# Swapping residues in a nanobody against a tail assembly chaperone

Our target was a tail assembly chaperone, possibly just one domain of it: MEIELNINGEIKKFTRTKPLSLADTLLALELQLKQQKRAEKESETAKDLKDNLSDICEFLSKFFDNQFSLKEAYEGLDPKSIATVNRFVEQALGGEDENL

The starting nanobody, numbered sequentially along its chain, was: QVQLQESGGGLVQAGGSLRLSCTTSGFNIRFYPLSWFRQAPGEEREFVGEIRSLVDSTRYADSVKGRFTISRDNAKNTFYLQMNSLKTEDTAVYYCARAIPGLGGKPVPENYGPWGQGTQVTVSS

The predicted pose of the binder on its target:
Amino acid sequence: MEIELNINGEIKKFTRTKPLSLADTLLALELQLKQQKRAEKESETAKDLKDNLSDICEFLSKFFDNQFSLKEAYEGLDPKSIATVNRFVEQALGGEDENL
Amino acid sequence: QVQLQESGGGLVQAGGSLRLSCTTSGFNIRFYPLSWFRQAPGEEREFVGEIRSLVDSTRYADSVKGRFTISRDNAKNTFYLQMNSLKTEDTAVYYCARAIPGLGGKPVPENYGPWGQGTQVTVSS
């Protein structure tokens, strides 16, 4: 699994090679629980939007073994890559059975 | 392949009850928020209720609180919408959906998918 980040104007590629484990499942579940709790509020603040993006970037950093920081993820991830983030979360949760 | 299929819709008199089922495959339903939406003719899909991942806590739209209950049966890969004290304004096509992984925010259709094909519920007076 790979991700590209723009770090100081340069596109850098990071690769995760270790097998998925329950530790990854826990990271994804923690992200989802924070998002669900935040979504119960009647109105969203600017702080809520920032906290959600920060939580996503923290997940990415930990999922890739801290090869990049939360700040590097936040500043370097192309907004069009959100579907890639969703795919990583889904894989951590057990993924789809694509090989049957 | 992630799939969802609604069933259990039909015609019921006001004040009656109906139970909808959403049968799923291709994912572990315990790990995802699972939602029911509904759509009346000419309207956008409206949030009905949602059951959280793992902990089975639920939330509901104000219009259905106290009347509708969501539950899940992980062994059957199925979750349910129990609808009691039905009103004519509950008439709609009901859809089940899985939350898109890693999307936060309000319970709006854009944060969910894939969807089931829908089941019609008609409440007559």

Every structure and outcome here was predicted by computer, and none was checked by experiment.

## I to M at position 29, R to Y at 52, G to R at 104, G to L at 105

These four swaps left predicted affinity about unchanged. In CDR2, Y52 still rested against target Q36 but lost arginine's salt bridge to target E40, and nanobody P33 and S53 let go of Q36. In CDR3, R104 gained a salt bridge to target E44 and contact with target R38, while M29 and L105 made little or no contact. Gains and losses may have cancelled. The starting design remained the parent, our best design so far.

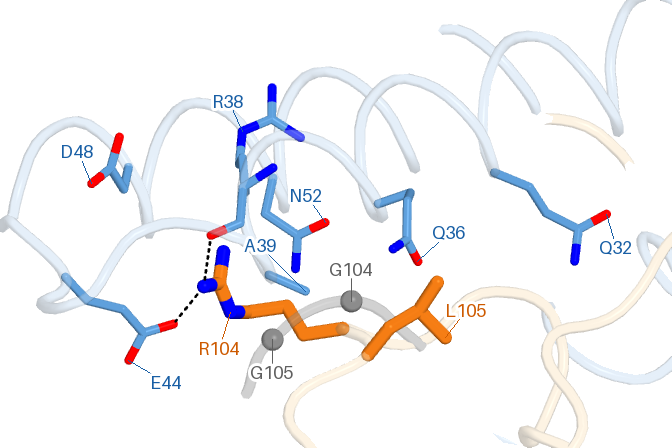
G to R at position 104 and G to L at 105 near target R38, A39 and E44, with old side chains gray, new ones orange and target residues blue. Dashes in these pictures mark polar contacts in a single prediction; the text follows the consensus of the predictions, so the two can differ.

## G to M at position 26, Y to L at 32, S to V at 53, G to M at 105

This variant was a poorer predicted binder and could not be placed reliably on the target. In the parent, Y32 leaned on target L93 and S53 hydrogen-bonded to target Q36. Valine lacks serine's hydroxyl, which offered one possible explanation.

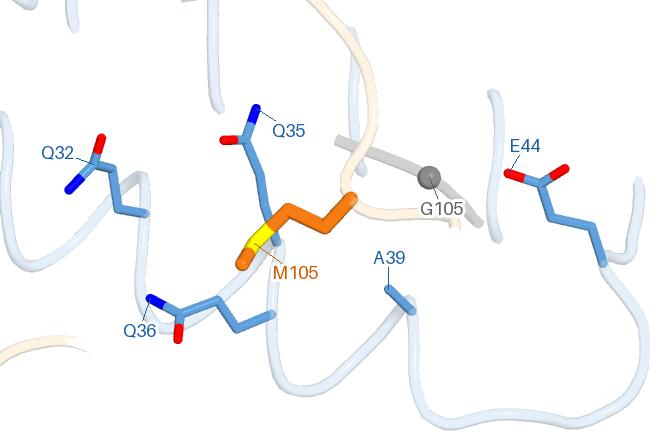
G to M at position 105, overlaid on the parent's pose, near target Q35 and A39.

## F to R at position 31

Arginine at this CDR1 position made little difference to predicted affinity and was not kept. F31 had covered target T25, L29 and L93. Of these, R31 held only L93, but added a hydrogen bond to its backbone, perhaps offsetting the lost packing.

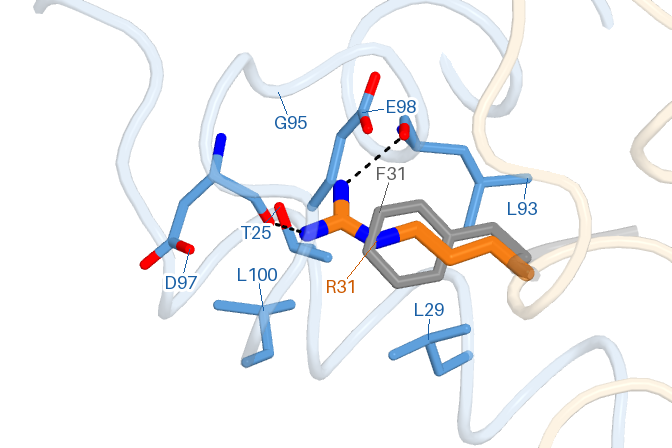
F to R at position 31, beside target T25, L29 and L93.

## P to G at position 101

Glycine here in CDR3 was expected to reduce affinity. Proline had sat against target V89 and E90, and without it the binding geometry was uncertain. The loop probably needed the ring's nonpolar surface, its stiffness, or both.

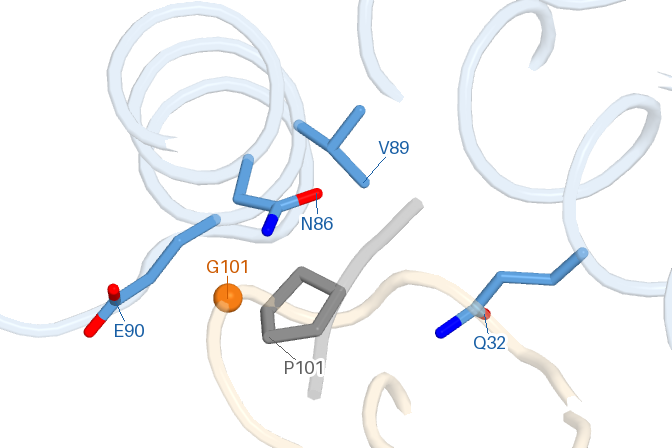
P to G at position 101, beside target N86, V89 and E90.

## R to Y at position 59

This single CDR2 swap gave a far better predicted binder, which became the parent. Arginine had only grazed target A39 and E40, whereas tyrosine settled against E40. Over in CDR3, backbone hydrogen bonds appeared from P101, G102 and L103 to target N86, Q32 and N52, respectively. You might have preferred a positive charge beside a glutamate, but the flat ring apparently seated the whole nanobody better.

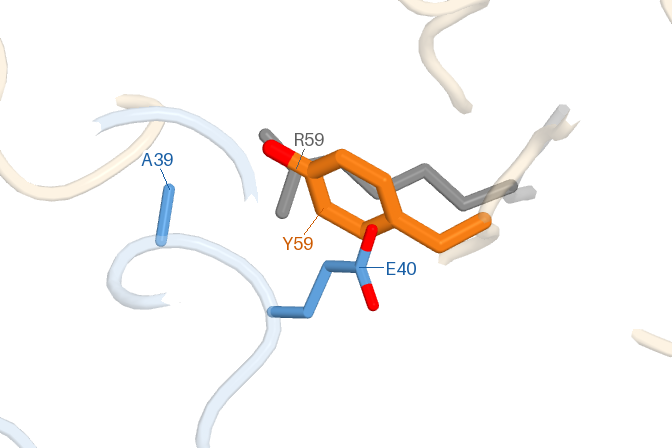
R to Y at position 59, beside target A39 and E40.

## S to L at position 53, Y to R at 59, P to G at 101, G to V at 105

Together, these swaps were expected to reduce affinity sharply, and no dependable pose emerged. The variant gave up both the tyrosine against target E40 and the proline against target V89 and E90. We had seen each matter alone, so the result said little about L53 or V105.

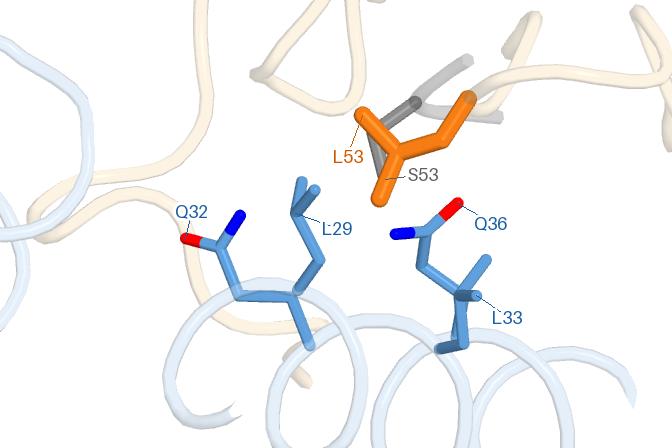
S to L at position 53, overlaid on the parent's pose, near target L33 and Q36.

## F to L at position 27, F to V at 31, Y to N at 32, K to R at 106

Here we got a far poorer predicted binder, with no trustworthy placement. The parent's F31 and Y32 had both pressed on target L93, and its K106 on target S43 and E44. Stripping the aromatic rings from CDR1 plausibly cost nonpolar contact, although no swap was isolated.

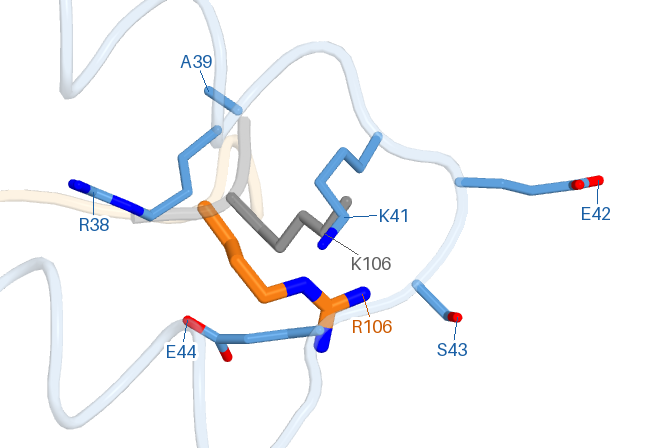
K to R at position 106, near target K41, S43 and E44.

## G to E at position 26, R to K at 52

A large reduction in affinity was expected from this pair, and the pose was unresolved. G26 had lain near target E96 and D97, which might repel a glutamate. Lysine kept the charge at 52 but, being shorter, may have missed arginine's salt bridge to target E40.

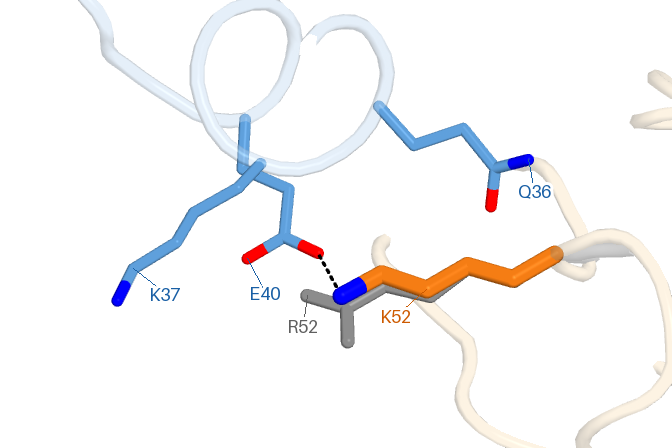
R to K at position 52, near target Q36, K37 and E40.

## L to K at position 103, K to R at 106

These CDR3 swaps were expected to enhance affinity, and both entered the parent. K103 preserved the backbone hydrogen bond to target N52. R106 stayed against target E44 but lost lysine's contacts with target K41 and S43, so the contacts did not explain the gain.

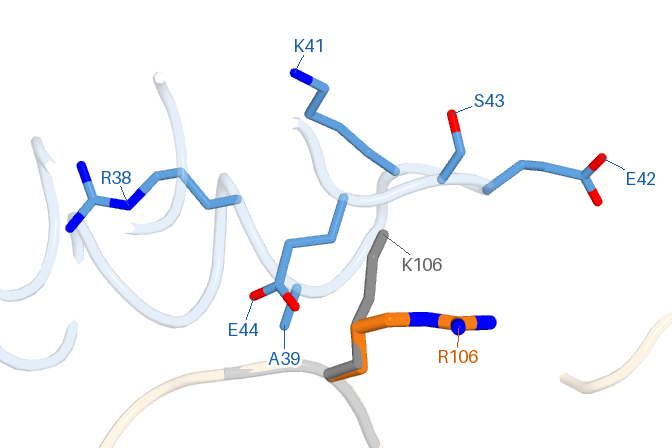
K to R at position 106, alongside target K41 through E44.

## F to R at position 31, on a different parent

This time the swap produced a far poorer predicted binder. It removed the ring covering target T25, L29 and L93, and no reliable structure showed where arginine went. Notice that the same swap had been neutral earlier: its effect depended on the surrounding sequence.

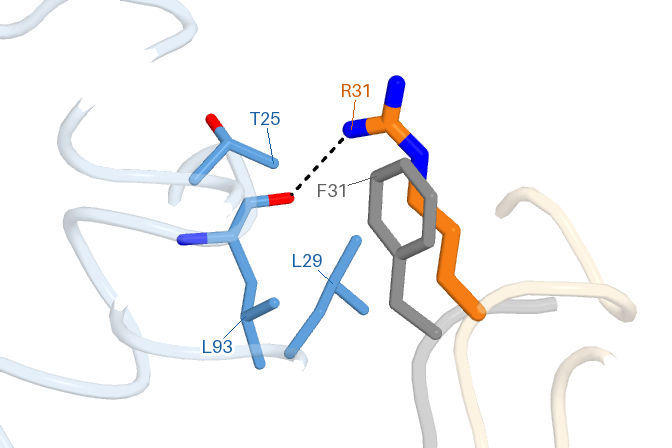
F to R at position 31, with target T25, L29 and L93.

## G to R at position 26

Arginine here made neither a better nor a poorer predicted binder, so the parent stood. That fitted a peripheral CDR1 site where neither residue touched the target consistently.

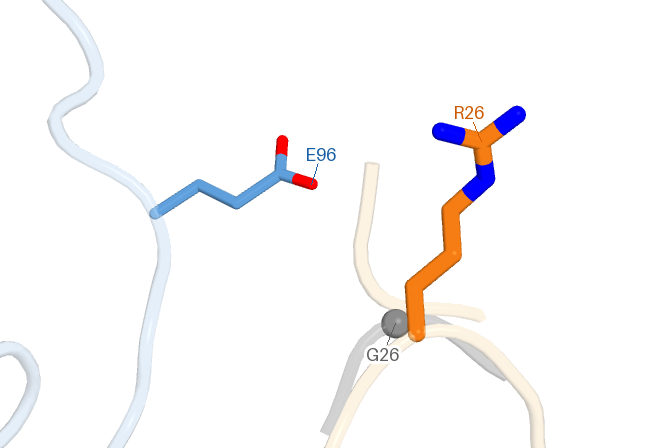
G to R at position 26, with target E96.

## F to R at position 31, R to G at 52, S to L at 53, K to L at 103

This combination was a better predicted binder and became the parent. L53 nestled against target Q32, L33 and Q36, retaining a backbone hydrogen bond to Q36. G52 surrendered the salt bridge to target E40, but nanobody S57 picked up a hydrogen bond to that glutamate. R31 lay against target L29 and L93 and bonded to the latter's backbone, while L103 kept its backbone link to target N52.

Perhaps shrinking residue 52 let the neighboring leucine settle onto the target helix. Still, the four swaps came together, so none could claim the credit.

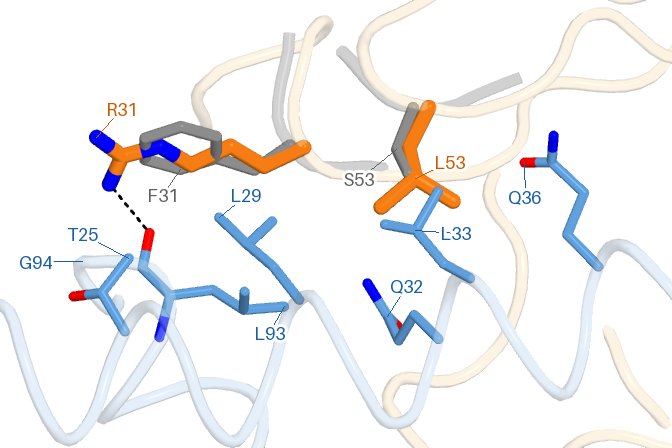
F to R at position 31 and S to L at 53, among target L29, L33, Q36 and L93.

## L to F at position 103

Phenylalanine was expected to reduce affinity. The backbone hydrogen bond to target N52 survived, and nanobody D62 even moved clear of the similarly charged target E42. Neither observation accounted for the decline.

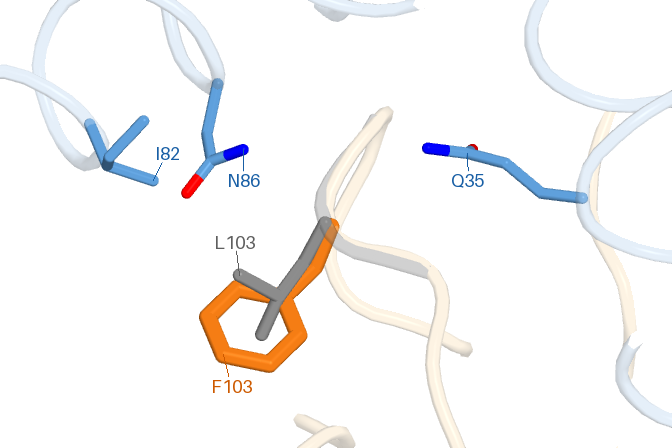
L to F at position 103, near target Q35, I82 and N86.

## R to K at position 106

Returning to lysine left expected affinity about level, and the parent kept arginine. Both residues rested on target E44 and bonded to the backbone of target K41. Lysine lost a bond to the target's E42 backbone, but nanobody D62 also stopped crowding that glutamate, possibly an even trade.

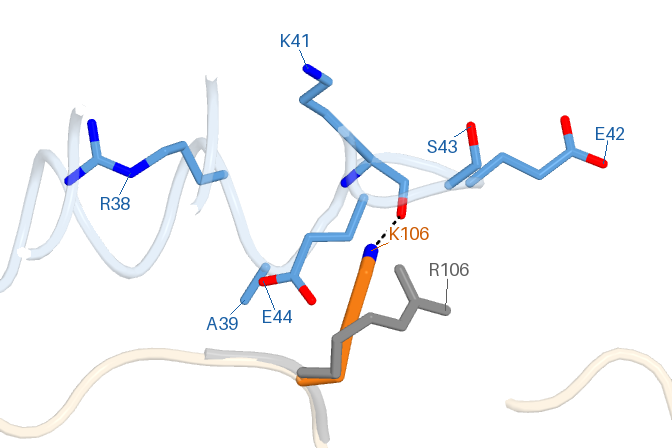
R to K at position 106, beside target K41, E42 and E44.

## R to F at position 31, G to R at 104

The pair made a poorer predicted binder. F31 regained target T25 but lost the hydrogen bond to target L93. R104 met target L49 rather than forming its earlier salt bridge, and nanobody R106 lost its bond to target E42. Replacing glycine may have disturbed CDR3, though either swap could have been responsible.

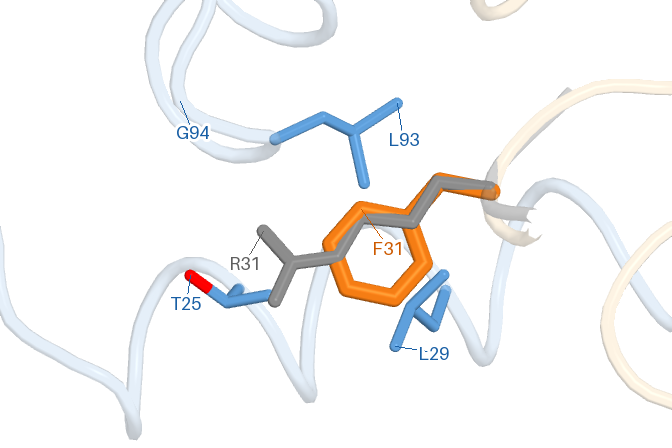
R to F at position 31, beside target T25, L29 and L93.

## Y to F at position 32, L to A at 53, Y to R at 59, R to K at 106

Reduced affinity was expected for this variant. F32 still touched target L93, and K106 target E44, although lysine made neither of arginine's hydrogen bonds. A53 lost leucine's packing against target Q32, L33 and Q36, while R59 left target E40 and bonded to the backbone of target A39. Thinner CDR2 packing was a likely contributor.

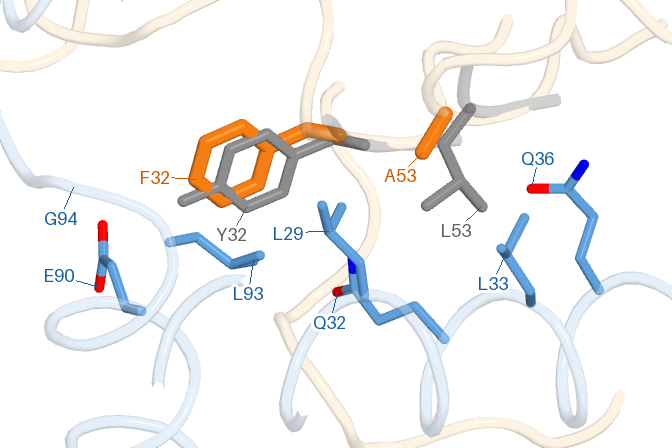
L to A at position 53 and Y to F at 32, with target L33, Q36 and L93.

## G to P at position 26, L to F at 53, Y to N at 59, L to E at 103

These swaps yielded a far poorer predicted binder whose placement was uncertain. Asparagine removed the ring that had covered target A39 and E40, and phenylalanine may have been too bulky for leucine's place beside target L33. Their effects could not be separated from those of P26 and E103.

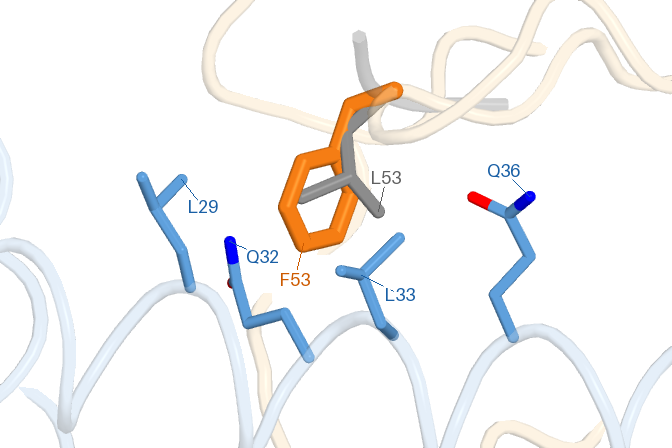
L to F at position 53, overlaid on the parent's pose, near target Q32, L33 and Q36.

## The swaps carried forward

The best design, a far better predicted binder than the start, carried F to R at position 31, R to G at 52, S to L at 53, R to Y at 59 and K to R at 106.

Its sequence was: QVQLQESGGGLVQAGGSLRLSCTTSGFNIRRYPLSWFRQAPGEEREFVGEIGLLVDSTYYADSVKGRFTISRDNAKNTFYLQMNSLKTEDTAVYYCARAIPGLGGRPVPENYGPWGQGTQVTVSS

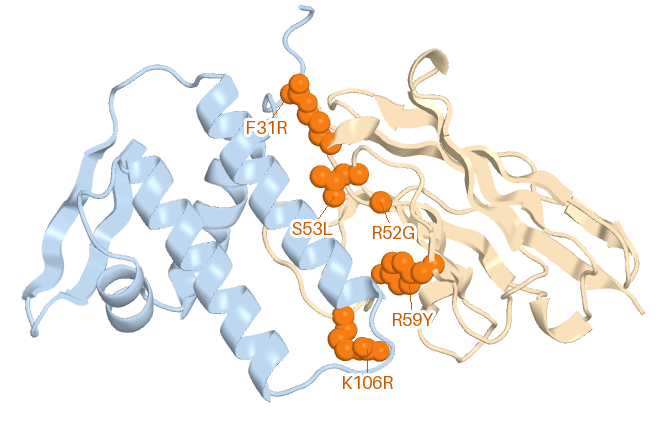
The final complex, with the target pale blue, the nanobody pale orange and changed side chains as orange spheres.

So what did this target want? Most clearly, the predictions favored tyrosine at 59 against target A39 and E40, and proline at 101 against target V89 and E90. Leucine at 53 suited the helix around target L33, in a combination that included glycine at 52. Large side chains at 31 and 32 covered target L29 and L93, with the choice of phenylalanine or arginine at 31 depending on context.

In CDR3, the favored designs kept R98 paired with target E90, backbone hydrogen bonds from positions 101 to 103, and a long, positive side chain at 106 beside target E44. The predictions argued against glycine at 101, arginine at 59 and phenylalanine at 103 and, less certainly, against shrinking the side chains at 31, 32 or 53.